# Nanobody variants against a Chamaesiphon DnaJ-class chaperone

The target is a DnaJ-class molecular chaperone with a C-terminal Zn finger domain, from Chamaesiphon.

Target sequence, possibly a single domain: MKSNITLDKSYELFGLTRSASIDEIKSIYRQMAKEIHPDLNPNDVTALDRFNTLNQAYQLLLDAAQSVNNIDPEATDKATANENMDARVDGVRITYIVDPPLSPEDLQLKQEIFASLEKILRRGDFRQAVTTIDLLVRVIPNRNEIVKKQSEVYFKYAQELVNGRRQLNLARTYLKESVKLNPHDPQHWEAVNRQFNRIERLLK

Starting nanobody, numbered sequentially along the chain: QLQLVESGGGLVQAGGSMRLSCAASGTIFVVPDGWHRQAPGKQRELVAKIPDRIIIYDDSVKGRFTISRDNTKNTVYLQMNSLKVEDTAVYYCAAFDAGYGGNDYWGQGTQVTVSS

The two are predicted to dock like this:
Amino acid sequence: MKSNITLDKSYELFGLTRSASIDEIKSIYRQMAKEIHPDLNPNDVTALDRFNTLNQAYQLLLDAAQSVNNIDPEATDKATANENMDARVDGVRITYIVDPPLSPEDLQLKQEIFASLEKILRRGDFRQAVTTIDLLVRVIPNRNEIVKKQSEVYFKYAQELVNGRRQLNLARTYLKESVKLNPHDPQHWEAVNRQFNRIERLLK
Amino acid sequence: QLQLVESGGGLVQAGGSMRLSCAASGTIFVVPDGWHRQAPGKQRELVAKIPDRIIIYDDSVKGRFTISRDNTKNTVYLQMNSLKVEDTAVYYCAAFDAGYGGNDYWGQGTQVTVSS
């Protein structure tokens, strides 16, 4: 059972402080990606796991650095919808995709819904949690952290259905959708697979 | 049982464009996310890959090729513009296999031939 890397551990992994600039974060990422990318290190059986950890850390550091930059919303709206950050490793160019900044109205909506969702999940109202996150995805589509939250909510709903031995076919459906929403996370897949195996045993 | 379905490919004149696509069917644990190519007598080489929020291009195709993915259709695309004779190769879809520790799966390949 492996947990996601924390923001603190991400700074530690990159050897950076919280004052680090986006350019510094990109520079370190390029160096580390060259060292551990699985396609560039085919004989390293740990390369994929270390690369996924690196990418999680990179996402956390970029999000943290962007929130501190005090970005002018109007200037950000004029920027491209997709701010790519390039790294070059032995003839290969690596780009990290950054979502465009949210409008002040959408940012406030996301924050309110995420706070409400935390309360809903803590009280175990998983059907309401699904309704809540689905609404947010409809209003703010294609936003990475919102889609990843949707995946998490779907998994938690399925897990509670399995724990209660209720509606196991519905649980299977939500597990499948949860993986589709976050397909490149091996730890998430392992958790989903454990629930599939539990359902299989319960339905026999 | 076909898990990766490649489409596109064929013959095109230099300077032309072509779009490849690759969809996974039959399992949600195989995620098409890349393209490799193999020219005659050469080793298979990376063209482009898009694992999650990362895009990777070989330098030889940067600015000419664009990789994208539709998670709803579990499909990866390669838009190839400004094609050169050197781009002639068999193009293979590559997929992330979450169920087996992220091992790549390969399609059967589609021929792309660029004529001068």
């Amino acid at each position: 059972m492996k947990s996601n890397i924390t923001l603190d551990k991400s700074y530690e992994l990159f050897g950076l402080t919280r004052s680090a600039s986006i350019d510094e974060i990109k520079s370190i990422y390029r160096q580390m990606a060259k060292e551990i990318h699985p396609d560039l290190n085919p004989n390293d059986v740990t390369a994929l796991d270390r690369f996924n950890t690196l990418n999680q850390a990179y996402q956390l550091l970029l999000d943290a650095a962007q929130s501190v930059n005090n970005i002018d919303p109007e200037a950000t709206d004029k920027a491209t919808a997709n701010e790519n950050m390039d790294a070059r490793v032995d003839g290969v160019r690596i780009t990290y995709i950054v979502d465009p900044p949210l409008s002040p109205e959408d940012l406030q909506l996301k924050q309110e819904i995420f706070a409400s969702l935390e309360k809903i999940l803590r009280r175990g109202d998983f059907r309401q949690a699904v309704t809540t996150i689905d609404l947010l995805v409809r209003v703010i589509p294609n936003r990475n952290e919102i889609v990843k939250k949707q995946s998490e909510v779907y998994f938690k709903y399925a897990q509670e259905l399995v724990n209660g031995r209720r509606q196991l076919n519905l649980a299977r459906t939500y597990l499948k959708e949860s993986v589709k929403l976050n397909p490149h996370d091996p730890q998430h897949w392992e958790a989903v697979n454990r629930q599939f195996n539990r359902i299989e045993r319960l339905l026999k | 049982q076909l898990q990766l379905v490649e489409s596109g490919g064929g013959l095109v004149q230099a300077g032309g464009s072509m779009r490849l696509s690759c969809a996974a069917s039959g399992t949600i644990f195989v995620v098409p996310d890349g393209w490799h190519r193999q020219a005659p007598g050469k080793q298979r080489e990376l063209v482009a890959k898009i694992p999650d929020r990362i895009i990777i291009y070989d330098d030889s195709v940067k600015g000419r090729f664009t990789i994208s993915r539709d998670n709803t259709k579990n499909t990866v695309y390669l838009q190839m513009n400004s094609l050169k004779v050197e781009d002639t190769a068999v193009y293979y879809c590559a997929a992330f296999d979450a169920g087996y520790g992220g091992n790549d799966y390969w399609g059967q390949g589609t021929q792309v031939t660029v004529s001068s």

All structures and binding outcomes here are computed, and none has been measured experimentally.

## Trial 1: I to D at position 54

Substituting I to D at position 54 produces far looser predicted binding than the starting design. In the binder's CDR2, I54 rests against target F51 and Y96, whereas the variant has no reliable modeled placement. A charged carboxylate is probably a poor partner for these aromatic rings. I54 stays.

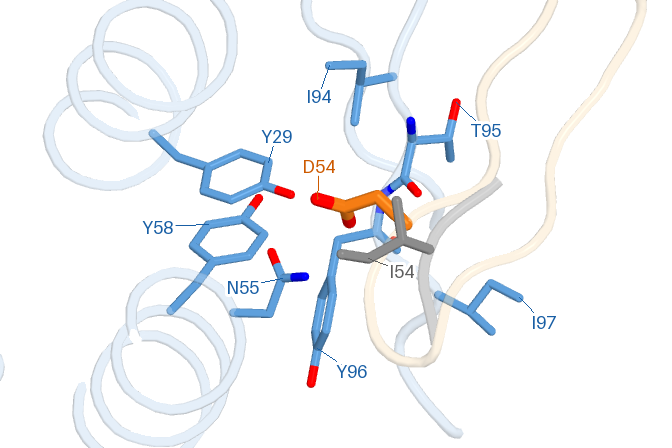
I to D at position 54, overlaid on the earlier pose, with the old side chain gray, the new one orange and target residues, including I94, Y96 and I97, blue. Each close-up shows one of several predicted models, with close polar atoms joined by dashes; the discussion ignores those that don't recur across predictions.

## Trial 2: I to F at position 28 and F to G at position 29

With I to F at position 28 and F to G at position 29, the binder is predicted to bind about as strongly as the starting design. In CDR1, I28 originally touches target K176 and V179, while F29 covers target W189 and F196. Afterward, F28 reaches K176, W189 and F196, G29 only grazes W189, and binder V31 picks up target H184. The new ring may compensate for the one removed. Neither substitution is kept.

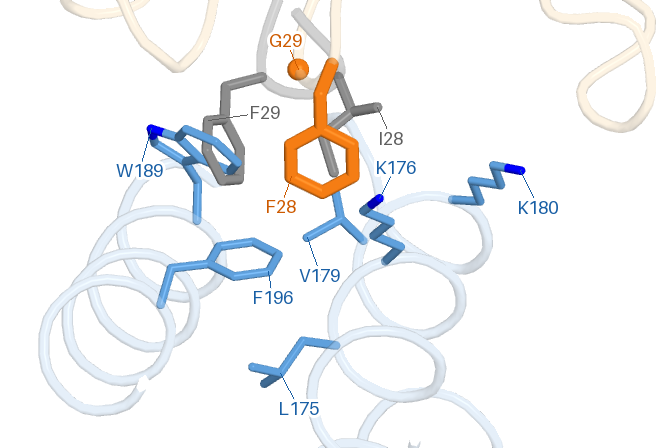
I to F at position 28 and F to G at position 29, with target K176, V179, W189 and F196.

## Trial 3: D to N at position 52

With D to N at position 52, predicted engagement fades sharply relative to the starting design. D52 in CDR2 forms a salt bridge with target K148 and meets target H184 through packing and a backbone hydrogen bond. The variant cannot be placed with confidence. Asparagine is similar in size but neutral, which suggests that the charge matters. D52 stays.

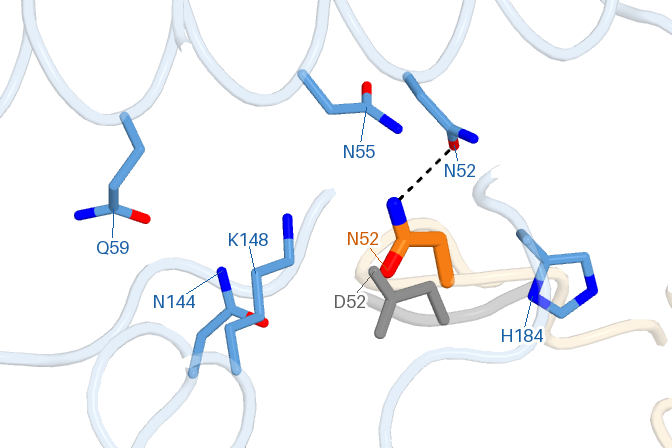
D to N at position 52, with target N144, K148 and H184.

## Trial 4: P to N at position 51 and D to G at position 52

Combining P to N at position 51 with D to G at position 52 produces much looser modeled binding than the starting design. Binder P51 only brushes target H184, while D52 pairs with target K148. No dependable pose emerges for the variant. Losing the salt bridge could be enough to explain this, though the effect of N51 cannot be separated. Both substitutions are dropped.

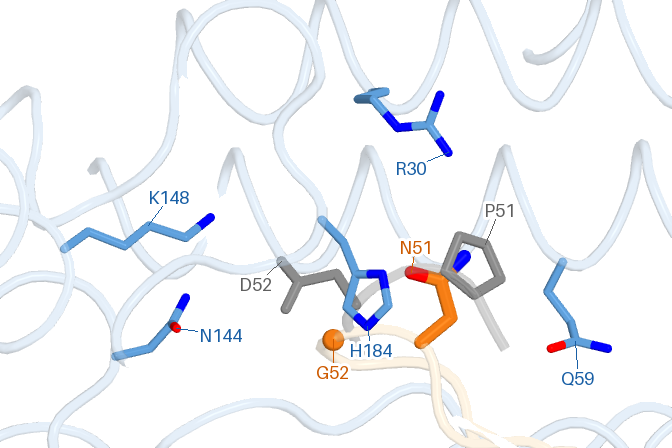
P to N at position 51 and D to G at position 52, with target K148 and H184.

## Trial 5: R to E at position 53

The binder with R to E at position 53 is expected to bind far more weakly than the starting design. R53 in CDR2 lies against target Y96, I97 and N144, hydrogen-bonds to the I97 backbone and forms a salt bridge with target D99. The variant's placement is uncertain. Glutamate is shorter and would probably be repelled by D99. R53 stays.

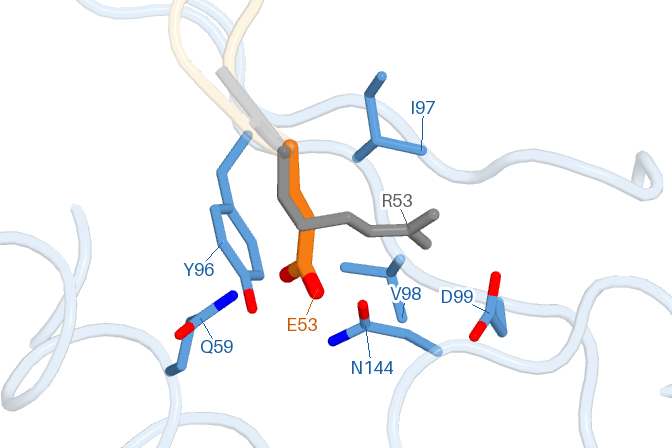
R to E at position 53, overlaid on the earlier pose, with target Y96, I97, D99 and N144.

## Trial 6: A to L at position 98

With A to L at position 98, modeled engagement fades relative to the starting design. A98 in CDR3 sits against target W189, and the variant yields no trustworthy pose. The space beside that tryptophan may fit a methyl group better than a larger, branched side chain. A98 stays.

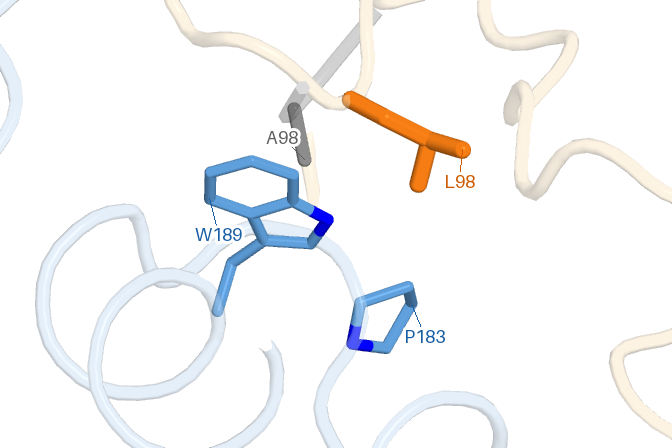
A to L at position 98, overlaid on the earlier pose, with target P183 and W189.

## Trial 7: Y to E at position 57

Substituting Y to E at position 57 produces tighter predicted binding than the starting design. This CDR2 position keeps its backbone hydrogen bond with target R93, while binder I56 loses contact with target V92. The contacts do not explain the gain. A negative charge near R93 may help, although no salt bridge appears. This variant becomes the best design so far.

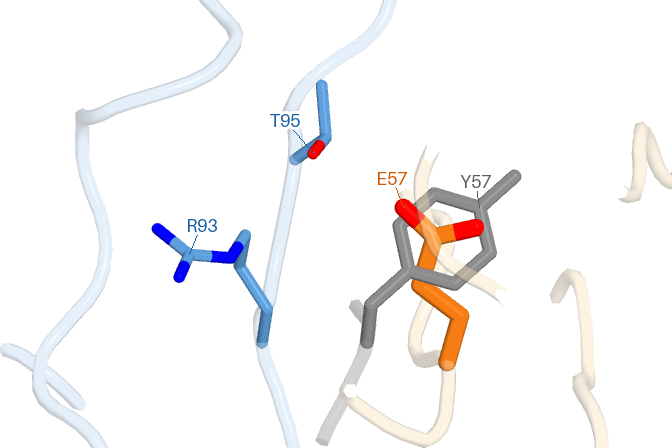
Y to E at position 57, with target R93 and T95.

## Trial 8: F to Q at position 96

With F to Q at position 96, the binder is computed to bind about as strongly as the best design so far. F96 in CDR3 touches target H184, whereas Q96 has no lasting target contact. Elsewhere, binder E57 settles against target R93, binder D59 loses its salt bridge to R93, and binder K62 approaches the like-charged target R88. The ring's contact appears dispensable, but the substitution is not kept.

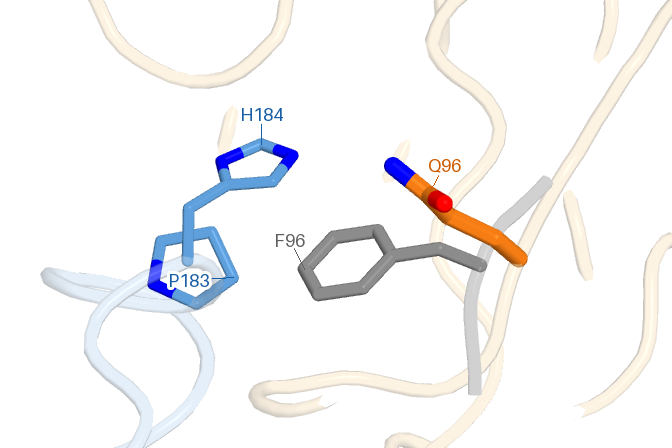
F to Q at position 96, with target P183 and H184.

## Trial 9: D to G at position 52 and A to F at position 98

With D to G at position 52 and A to F at position 98, predicted engagement falls far below that of the best design so far. Binder D52 normally meets target K148 and H184, and binder A98 meets target W189. The variant has no reliable placement. Lost charge and added bulk could both contribute, in unknown shares. Neither substitution is kept.

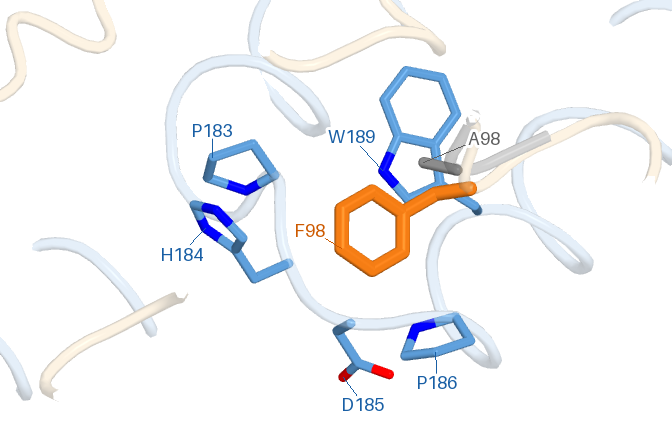
A to F at position 98, overlaid on the earlier pose, with target P183, H184 and W189.

## Trial 10: P to I at position 51 and G to F at position 99

Combining P to I at position 51 with G to F at position 99 produces tighter modeled binding than the best design so far. I51 in CDR2 packs against target H184, which proline only skimmed. In CDR3, the faint contact of G99 with target W189 gives way to a faint one between F99 and target N193. Binder D52 and F96 stop packing against H184, and binder D59 loses its salt bridge with target R93.

The fuller contact at position 51 may outweigh these losses, but neither substitution can be credited alone. Both carry forward alongside E57.

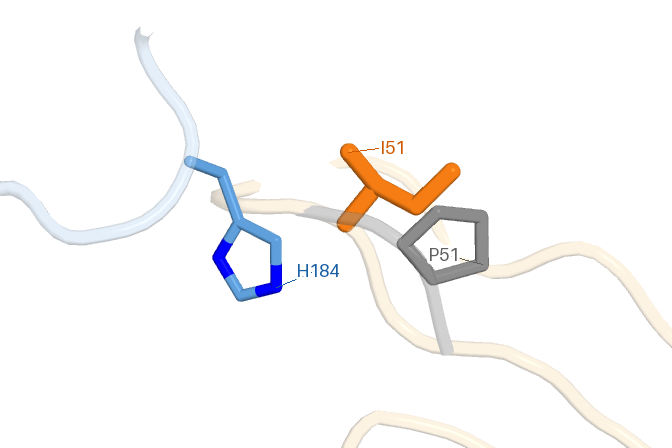
P to I at position 51, with target H184.

## Trial 11: E to Y at position 57

The binder with E to Y at position 57 is predicted to bind far more weakly than the best design so far. The backbone hydrogen bond to target R93 persists, but the pose shifts and binder D33 gains a hydrogen bond to target H184. As in trial 7, the local contacts do not account for the difference, and attraction between glutamate and R93 remains a possibility. E57 stays.

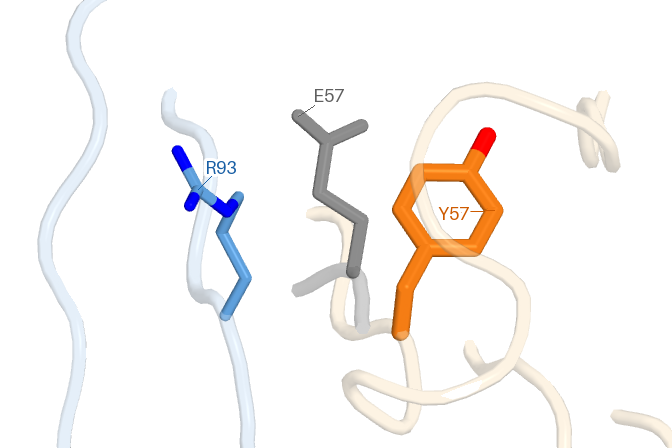
E to Y at position 57, with target R93.

## Trial 12: I to T at position 51

With I to T at position 51, computed engagement drops steeply from the best design so far. Binder I51 rests on target H184, while the variant cannot be confidently positioned. Proline supported a pose with little contact here, so threonine's polarity or its effect on loop shape may matter beyond any lost packing. I51 stays.

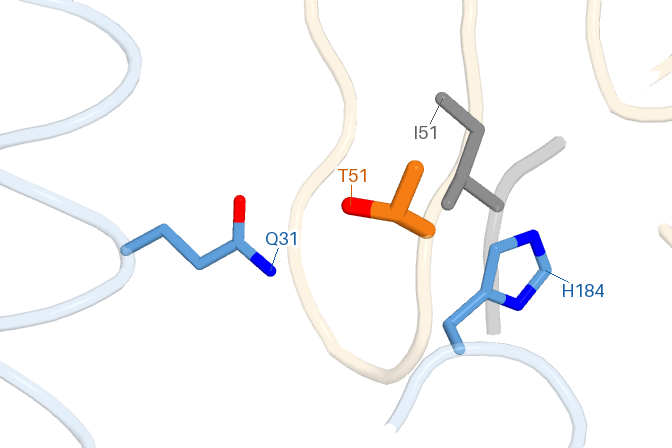
I to T at position 51, with target Q31 and H184.

## Trial 13: D to N at position 52

Substituting D to N at position 52 produces far looser predicted binding than the best design so far. Here binder D52 has a salt bridge with target K148 and a backbone hydrogen bond with target H184. Asparagine again leaves the pose unresolved, strengthening the case for a negative charge. D52 stays.

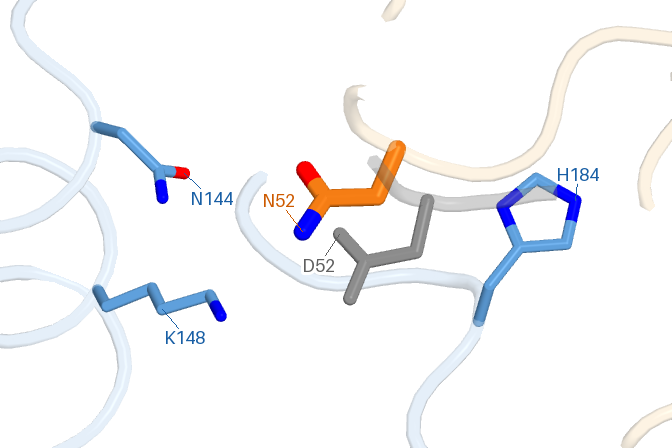
D to N at position 52, with target N144, K148 and H184.

## Trial 14: I to F at position 28

With I to F at position 28, the binder is expected to bind more strongly than the best design so far. In this background, I28 touches target K176 and W189. F28 keeps both and adds target V179 and F196, while binder F29 gives up F196. Binder F99 gains contact with W189, and binder D52 trades its backbone hydrogen bond to target H184 for packing.

The larger ring probably covers this mostly hydrophobic helical patch more fully. In trial 2, removing F29 may have cancelled a similar benefit. F28 carries forward.

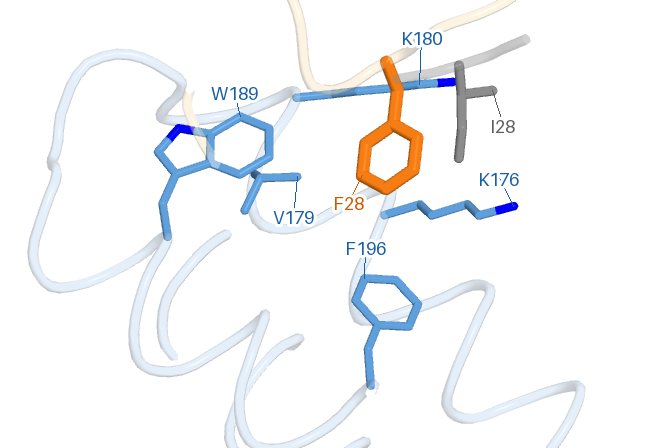
I to F at position 28, with target K176, V179, W189 and F196.

## Trial 15: F to L at position 29

With F to L at position 29, predicted engagement fades greatly compared with the best design so far. Binder F29 lies against target W189, whereas L29 makes no consistent target contact. Binder D52 also stops packing against target H184. Leucine may lack the reach and flat face needed to meet the tryptophan. F29 stays.

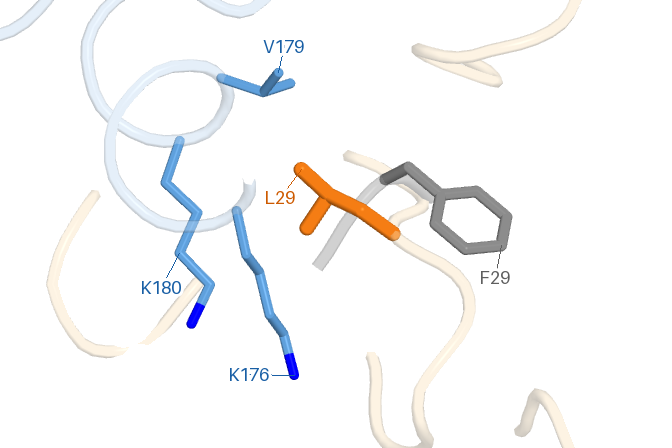
F to L at position 29, with the old binder overlaid on the new pose beside target K176, V179 and K180.

## Trial 16: G to S at position 101

Substituting G to S at position 101 produces modeled binding roughly equivalent to the best design so far. Neither residue at this CDR3 position holds a contact with the target, which probably explains the tolerance. Binder D52 regains its backbone hydrogen bond to target H184 without a clear benefit. G101 stays.

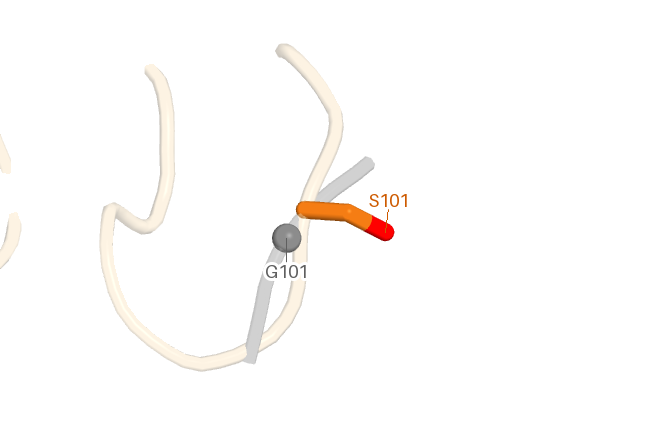
G to S at position 101, with the old binder overlaid on the new pose and no target residue near enough to draw.

## The final design

The best design overall comes from trial 14. It carries I to F at position 28, P to I at position 51, Y to E at position 57 and G to F at position 99. Its predicted binding is far stronger than the starting design's, with moderate confidence in the modeled interface.

Final sequence: QLQLVESGGGLVQAGGSMRLSCAASGTFFVVPDGWHRQAPGKQRELVAKIIDRIIIEDDSVKGRFTISRDNTKNTVYLQMNSLKVEDTAVYYCAAFDAFYGGNDYWGQGTQVTVSS

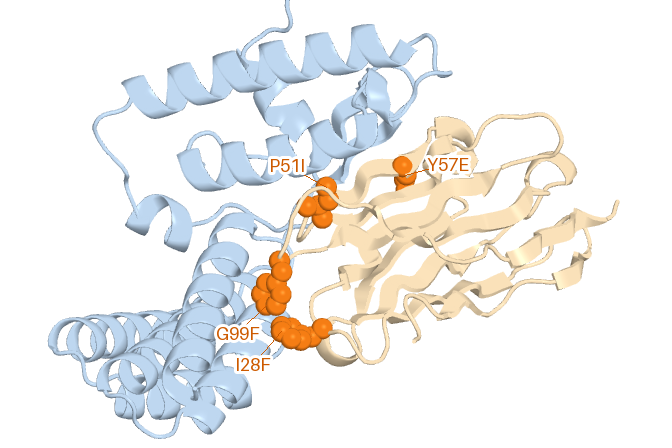
The whole final complex, with the target pale blue, the binder pale orange and the side chains that differ from the start as orange spheres.

## What this target wants from a binder

The predictions favor a CDR2 that pairs its backbone with target R93, T95 and I97 and complements the nearby side chains. That means binder D52 opposite target K148, binder R53 opposite target D99 and a hydrophobic I54 against target Y96. Glutamate is preferred to tyrosine at binder position 57, near R93, and isoleucine to threonine at position 51, against target H184.

On the helical patch formed by target K176, V179, W189 and F196, the predictions favor aromatic rings at both binder positions 28 and 29, with a small alanine at 98. Binder F99 reaches target W189, N193 and F196 in the final model, although its own contribution is not isolated.

The predictions disfavor neutralizing binder position 52, reversing the charge at 53, placing polar or charged groups at 51 or 54, enlarging 98 and removing the ring at 29. Glutamine at 96 and serine at 101 make little predicted difference.